Designing a nanobody against a RiboL-PSP-HEPN protein

The target is a RiboL-PSP-HEPN domain-containing protein from Rhodobacterales: MSLIWLLWPSDLSFIDNPEAWAALVGAFVVWHFTEFKLSEELGSSQVSQNDVRVARELVELHAGQLRGLLKDADLWALINSDRYTEVHSLLNRWKRGTFMFHNKTLNTDLNAFMKQLDALSSKISQDTVPEMVGGQWRTGYKPVSIVSQQEYHRLMSESKSANAIAGNTWVLLDQIVEKIRTKIPEVWDQPVD

The starting nanobody, numbered sequentially along its chain: DVQLVESGGGVVQPGGSLRLSCVASGYTSDNLLDGWYRQAPGKEREKVAHINRRGYTNYADSAKGRFTISRDESKNTVYLQMNSLRPEDTAAYYCRAFNWKLFKEYWGQGTLVTVSS

Modelled complex:
């Protein structure tokens, strides 16, 4: 009764008007194209901009500062403490939740890596005291003065534990970089500046 | 900001003893009172003693066997017990705090130790 008159065309001049039909067809085409474009973008293999940025940073760290600290260094020796600068910045961002992957698998791996990196950083800060030597900050386990044989062996044992943590941390980072190579290969593309 | 106040300096005869104290305020978990340094007139500041977060100590050769560093975590205080003092121990003594997140050191104003007959 009342709802039928809302749907009932009392005047079909709209149907008789070629311009009205063109507008109806045009609106349908625009609606369909808009829906198709939205569906295409939802189904696309777009990579999160955040995930690309995090991946690039990790690849750069893997090739640079973290390689020197985690793979190449012997933590027994007095190491330039400035090598920890990037570590502390990274740990702070991670703990605040501003350094993370949106991809859950990559983020699980990132968290495992960051936990080991935090463990290493904590161990070094607990076990050693930084000194300014030759214009550089240095820290390490090797004693600079005579100590007992027992203390020397304790320091050697602690440094071996630290080197093991560093090596394990490197393996985790290396594995993430390998996953980035397959999941986010555009990290190695030329950046658009 | 971390502020450090040294105390306990003074004039003492050779063979005497002094106990230096350093109290920190504005102290956070990222900072550690970890050392004593000294600077004699016309000389560079030099390490006297360090103490890591686990309580292990390290001494300069000139201090070993005569000086003892310790820390009271509940009072945010580090101490330097100086025994068998010699004239060459005459210097301004400074405590140090180190911030591991910033890789920055913080110093107090110093306390003067004079060893003379």

Every structure and binding outcome here is computed rather than measured.

Problem: What happens when the binder changes H to G at position 50, Y to F at 59 and R to S at 96?

Solution: Predicted affinity falls sharply, and no reliable pose emerges. In the parent, the best design so far, H50 rests against target V129 and E131, while Y59 hydrogen-bonds to target S145 and R96 to the target's P130 backbone. The three effects cannot be separated, and the parent stays.

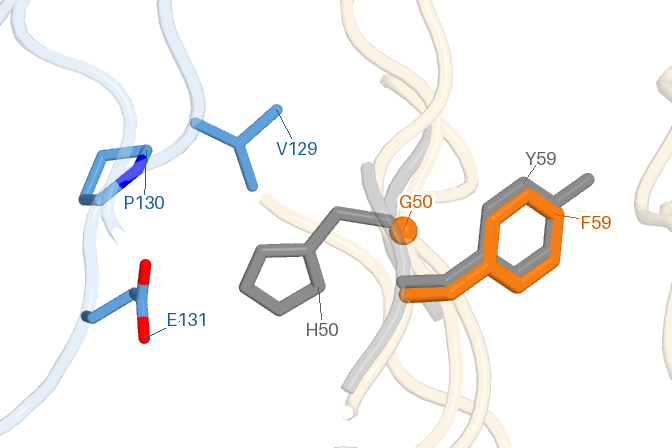
H to G at position 50 and Y to F at 59, overlaid on the parent's pose, with old side chains gray, new ones orange and target V129, P130 and E131 blue. Dashes in these pictures mark polar contacts in a single prediction; the text follows the consensus of the predictions, so the two can differ.

Problem: What does K to G at position 101, in CDR3, do?

Solution: It is predicted to be helpful, and this mutant becomes the parent. Lysine only grazes target H88 and N92, and glycine grazes H88. Contacts do not explain the gain; perhaps glycine lets the loop bend more comfortably.

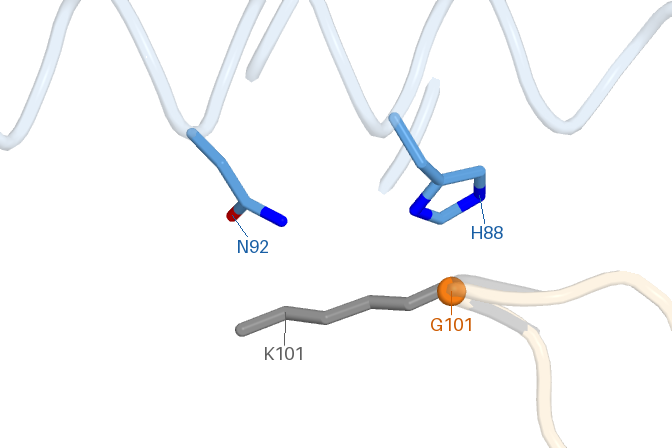
K to G at position 101, beside target H88 and N92.

Problem: How does Y to N at position 56, in CDR2, fare?

Solution: It is predicted to be harmless, but is not kept. Tyrosine lies against target R154, which asparagine hardly reaches, suggesting that this contact contributes little.

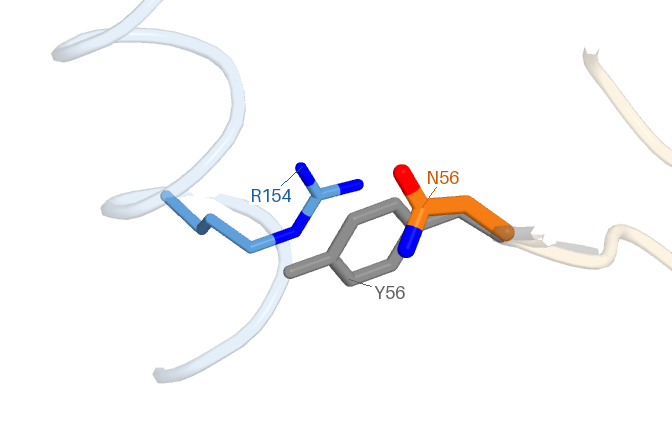
Y to N at position 56, beside target R154.

Problem: What about N to Q at position 58 with W to A at 100?

Solution: The predicted loss is large, with no dependable pose. Binder N58 has no steady contact, whereas W100 in CDR3 nestles against target I124, S125 and P130. Removing its broad ring is the likelier cause.

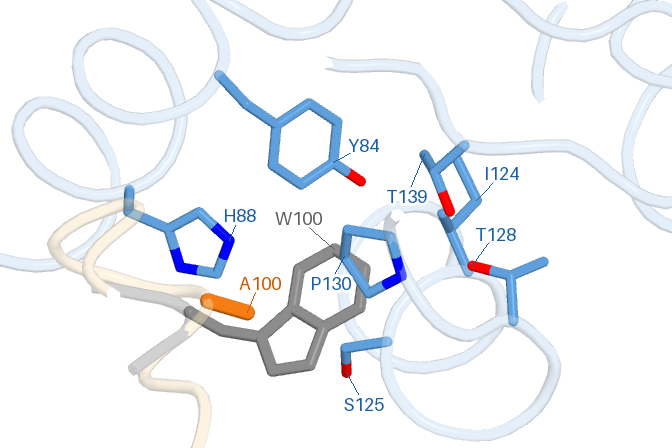
W to A at position 100, overlaid on the parent's pose near target I124, S125 and P130.

Problem: What follows from L to N at position 32 with F to T at 103?

Solution: Predicted affinity rises, and both replacements are kept. In CDR1, N32 hydrogen-bonds to the target's S125 backbone, where leucine had no lasting contact. In CDR3, F103 lay against target S81, Y84, P130 and W137; threonine keeps W137 and hydrogen-bonds to D82 and T85 on a target helix. Binder D30 also gains a bond to target H88. Small polar groups seem to suit these spots, though neither replacement is tested alone.

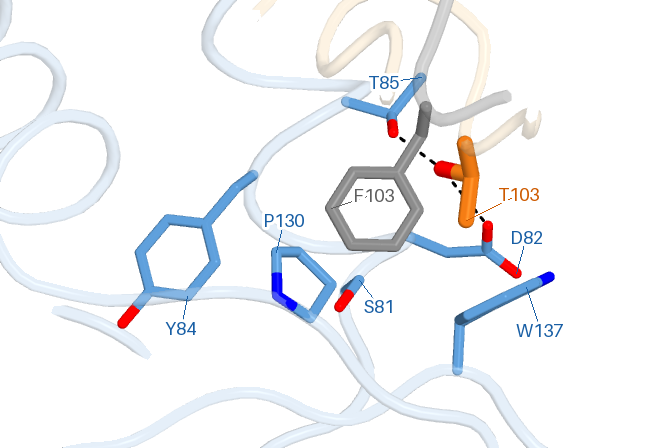
F to T at position 103, near target D82, T85 and W137.

Problem: How does D to A at position 34, in CDR1, turn out?

Solution: It is predicted to be very harmful, leaving the binder's placement uncertain. D34 sits against target V129. That modest contact hardly explains the loss, so the aspartate may also help organize the binder's own surface.

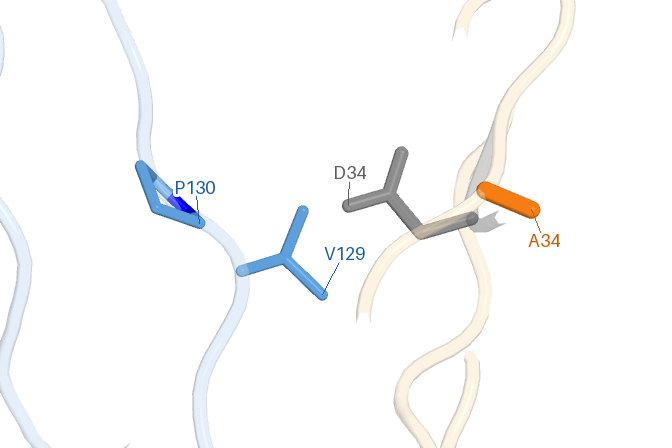
D to A at position 34, overlaid on the parent's pose near target V129 and P130.

Problem: What comes of R to K at position 54, Y to G at 56 and W to F at 100?

Solution: Predicted affinity falls. K54 keeps the salt bridge to target D127 but loses target Q126, and G56 gives up target R154. F100 touches the same neighbors as tryptophan, without the backbone bond to target T85. Several small costs may add up.

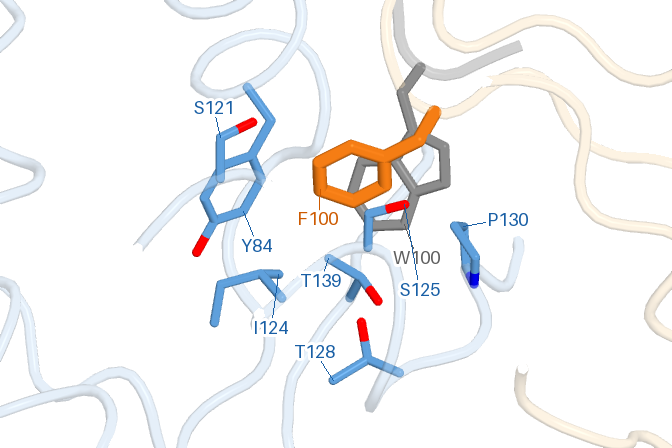
W to F at position 100, among target Y84, I124, S125, P130 and T139.

Problem: And H to V at position 50 with R to W at 96?

Solution: This brings a large predicted loss and no trustworthy pose. Valine may fit target V129 and E131 less well than histidine, and rigid tryptophan probably cannot reproduce arginine's bond to the target's P130 backbone.

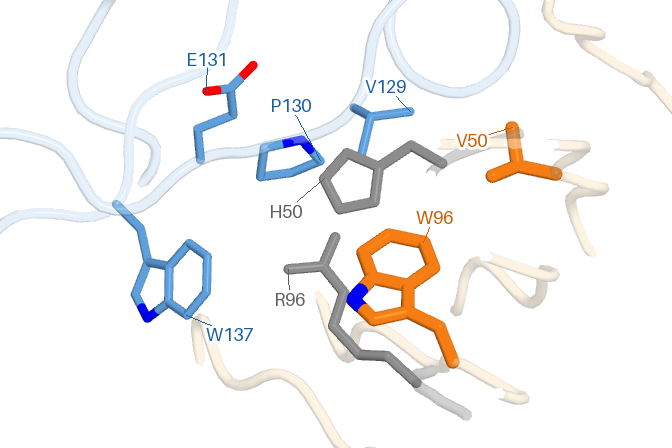
R to W at position 96 and H to V at 50, near target V129, P130, E131 and W137.

Problem: What is the effect of K to R at position 104, in CDR3?

Solution: Predicted affinity is essentially unchanged, and the parent stays. The positive charge is conserved, and neither side chain steadily touches the target.

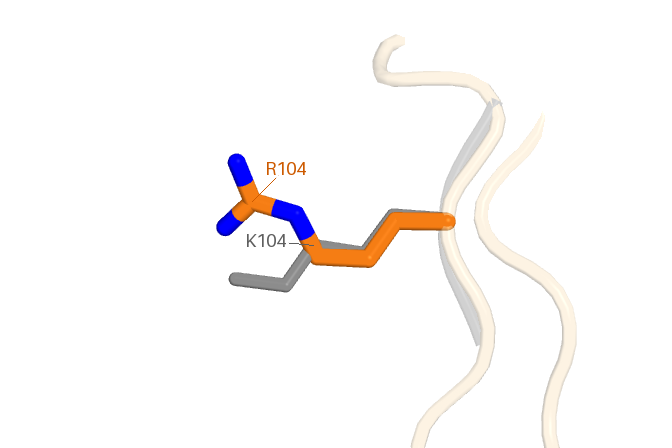
K to R at position 104, with no target residue close enough to draw.

Problem: What does R to E at position 96 do alongside F to S at 98?

Solution: Predicted affinity falls steeply, and the pose is unresolved. In the parent's CDR3, R96 bonds to the target's P130 backbone and F98 covers target P130 and W137. Glutamate cannot donate that hydrogen bond and serine has no aromatic face, so either could be responsible.

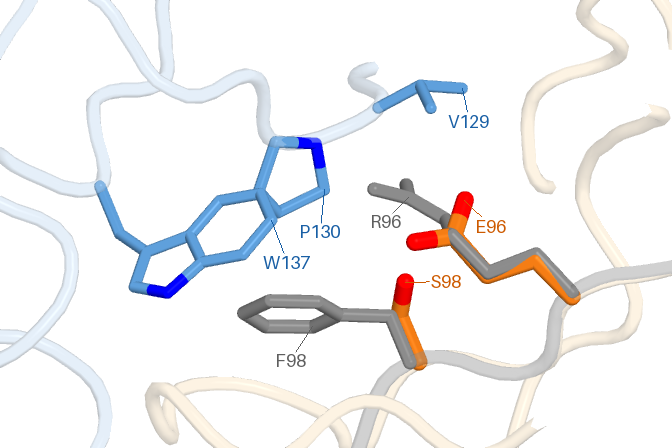
R to E at position 96 and F to S at 98, overlaid on the parent's pose near target P130 and W137.

Problem: What happens with G to K at position 101?

Solution: Restoring lysine is predicted to be harmful. It merely brushes target T85, H88 and N92, while the bonds from binder D30 to target H88 and binder N32 to target S125 disappear. Glycine's advantage again looks indirect, perhaps through loop shape.

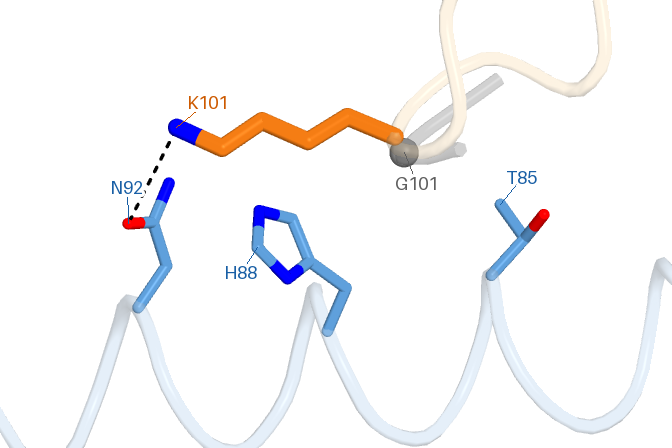
G to K at position 101, near target T85, H88 and N92.

Problem: How do N to P at position 32, N to T at 52 and T to K at 103 fare together?

Solution: The mutant shows a large predicted loss. P32 and T52 lose the asparagines' bonds to the target backbone at S125 and D127, respectively. K103 trades hydrogen bonds with target D82 and T85 for a salt bridge to D82, which apparently cannot compensate.

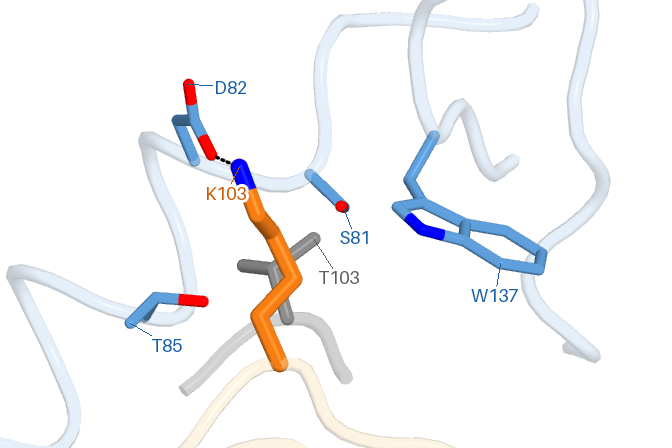
T to K at position 103, near target D82, T85 and W137.

Problem: What about N to T at position 58, in CDR2?

Solution: The prediction is neutral, so N58 stays. Asparagine only skims target S145 and threonine makes no stable contact, so little seems to be at stake.

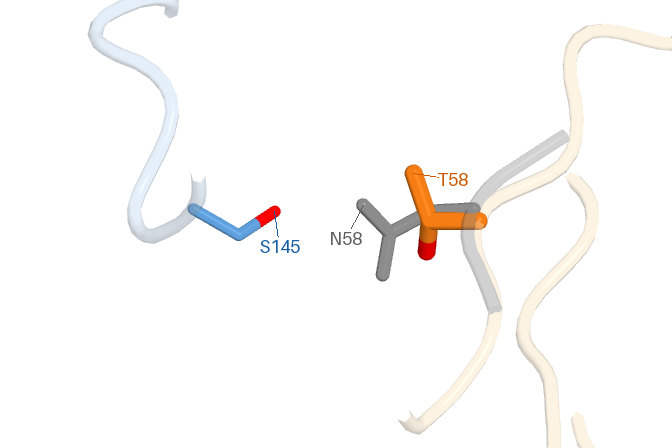
N to T at position 58, beside target S145.

Problem: What results from R to K at position 54, F to W at 98 and L to I at 102?

Solution: There is a predicted gain, and all three enter the parent. W98 keeps target P130 and W137 and also reaches S81. K54 retains the salt bridge to target D127 but drops the hydrogen bond to Q126, while I102, like leucine, scarcely meets target T85. Elsewhere, binder H50 and Y59 gain hydrogen bonds as N32 and W100 lose theirs. The larger ring at 98 is a plausible contributor, but is not isolated.

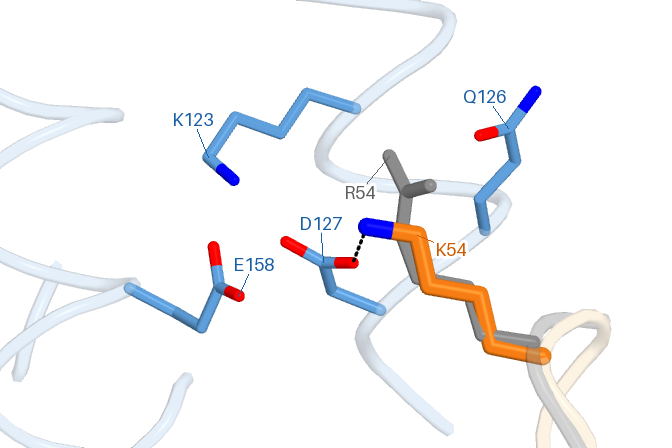
R to K at position 54, near target K123, Q126 and D127.

Problem: How does a mutant with R to S at position 53, Y to I at 59 and E to W at 105 do?

Solution: Predicted affinity falls far, with no convincing pose. In the parent, R53 leans on target Q126, Y59 bonds to target S145, and E105 hydrogen-bonds to target W137. Lost packing at 53 or crowding at 105 could contribute.

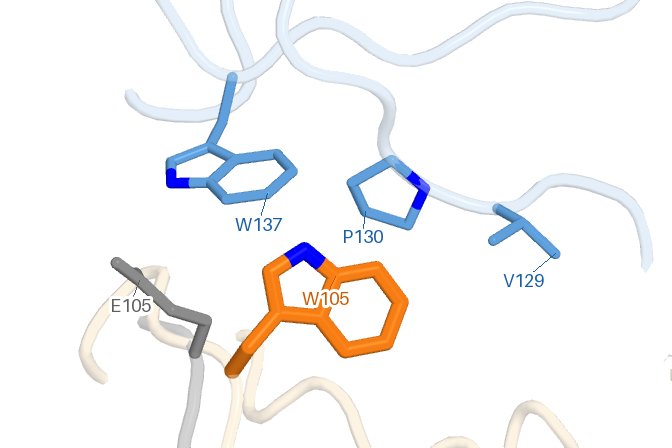
E to W at position 105, near target V129, P130 and W137.

Problem: What follows from D to W at position 34, N to L at 52 and Y to W at 56?

Solution: The set is predicted to be very harmful, and the binder cannot be placed reliably. Tryptophans may crowd target V129 and R154, where D34 and Y56 sat, and leucine cannot make N52's hydrogen bond to the target's D127 backbone.

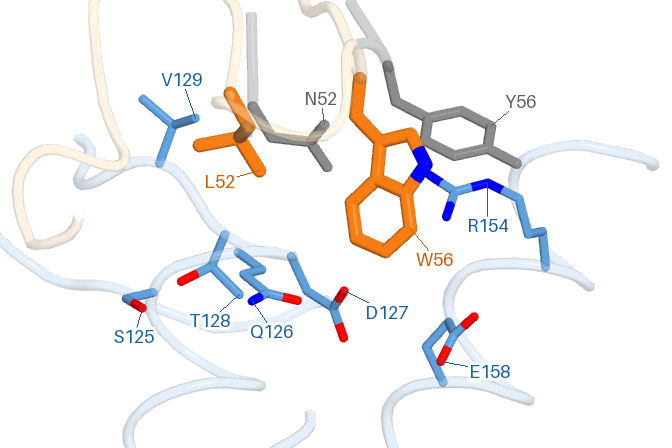
N to L at position 52 and Y to W at 56, overlaid on the parent's pose near target D127 and R154.

Problem: What does Y to E at position 56 do with W to F at 100?

Solution: A large predicted loss follows. E56 forms a salt bridge with target R154, but F100 keeps only target S125, losing I124, P130 and T139. Since asparagine was tolerated at 56, the smaller ring is the stronger suspect, although glutamate may carry its own cost.

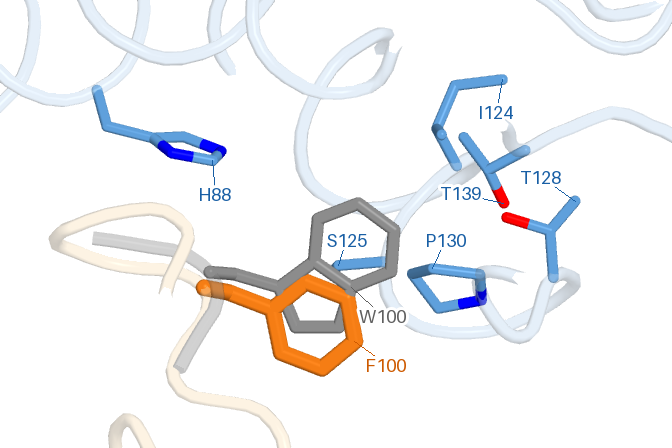
W to F at position 100, near target I124, S125, P130 and T139.

The best design overall carries the new residues N32, K54, W98, G101, I102 and T103, and is predicted to bind far better than the start, with a confidently modelled interface: DVQLVESGGGVVQPGGSLRLSCVASGYTSDNNLDGWYRQAPGKEREKVAHINRKGYTNYADSAKGRFTISRDESKNTVYLQMNSLRPEDTAAYYCRAWNWGITKEYWGQGTLVTVSS

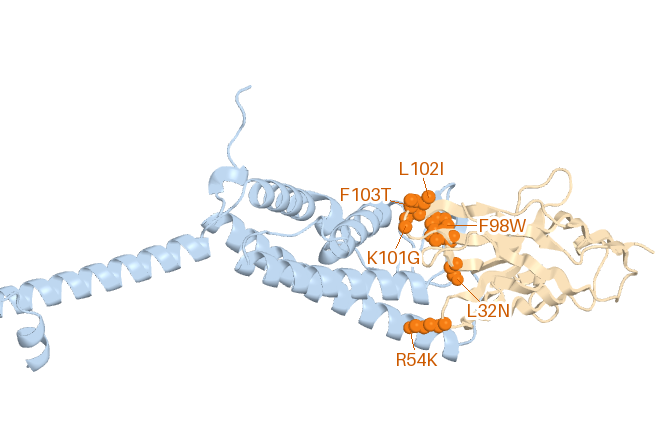
The final complex, with the target pale blue, the binder pale orange and side chains that differ from the start as orange spheres.

The predictions favor a binder that grips the target's stretch from I124 to E131, together with W137. On the binder, that means broad aromatic rings at 98 and 100, hydrogen-bond donors N52 and R96 facing the target backbone, D34 and H50 against target V129, and a positive charge at 54 for target D127. They also favor glycine at 101 and, as a pair, small polar residues at 32 and 103. Positions 56, 58 and 104 tolerate the single replacements tried.

The predictions argue against alanine at 34 and lysine at 101, each tested alone. Combined replacements also caution against shrinking W100, replacing H50, N52 or R96, and counting on a new salt bridge to repay lost packing or hydrogen bonds.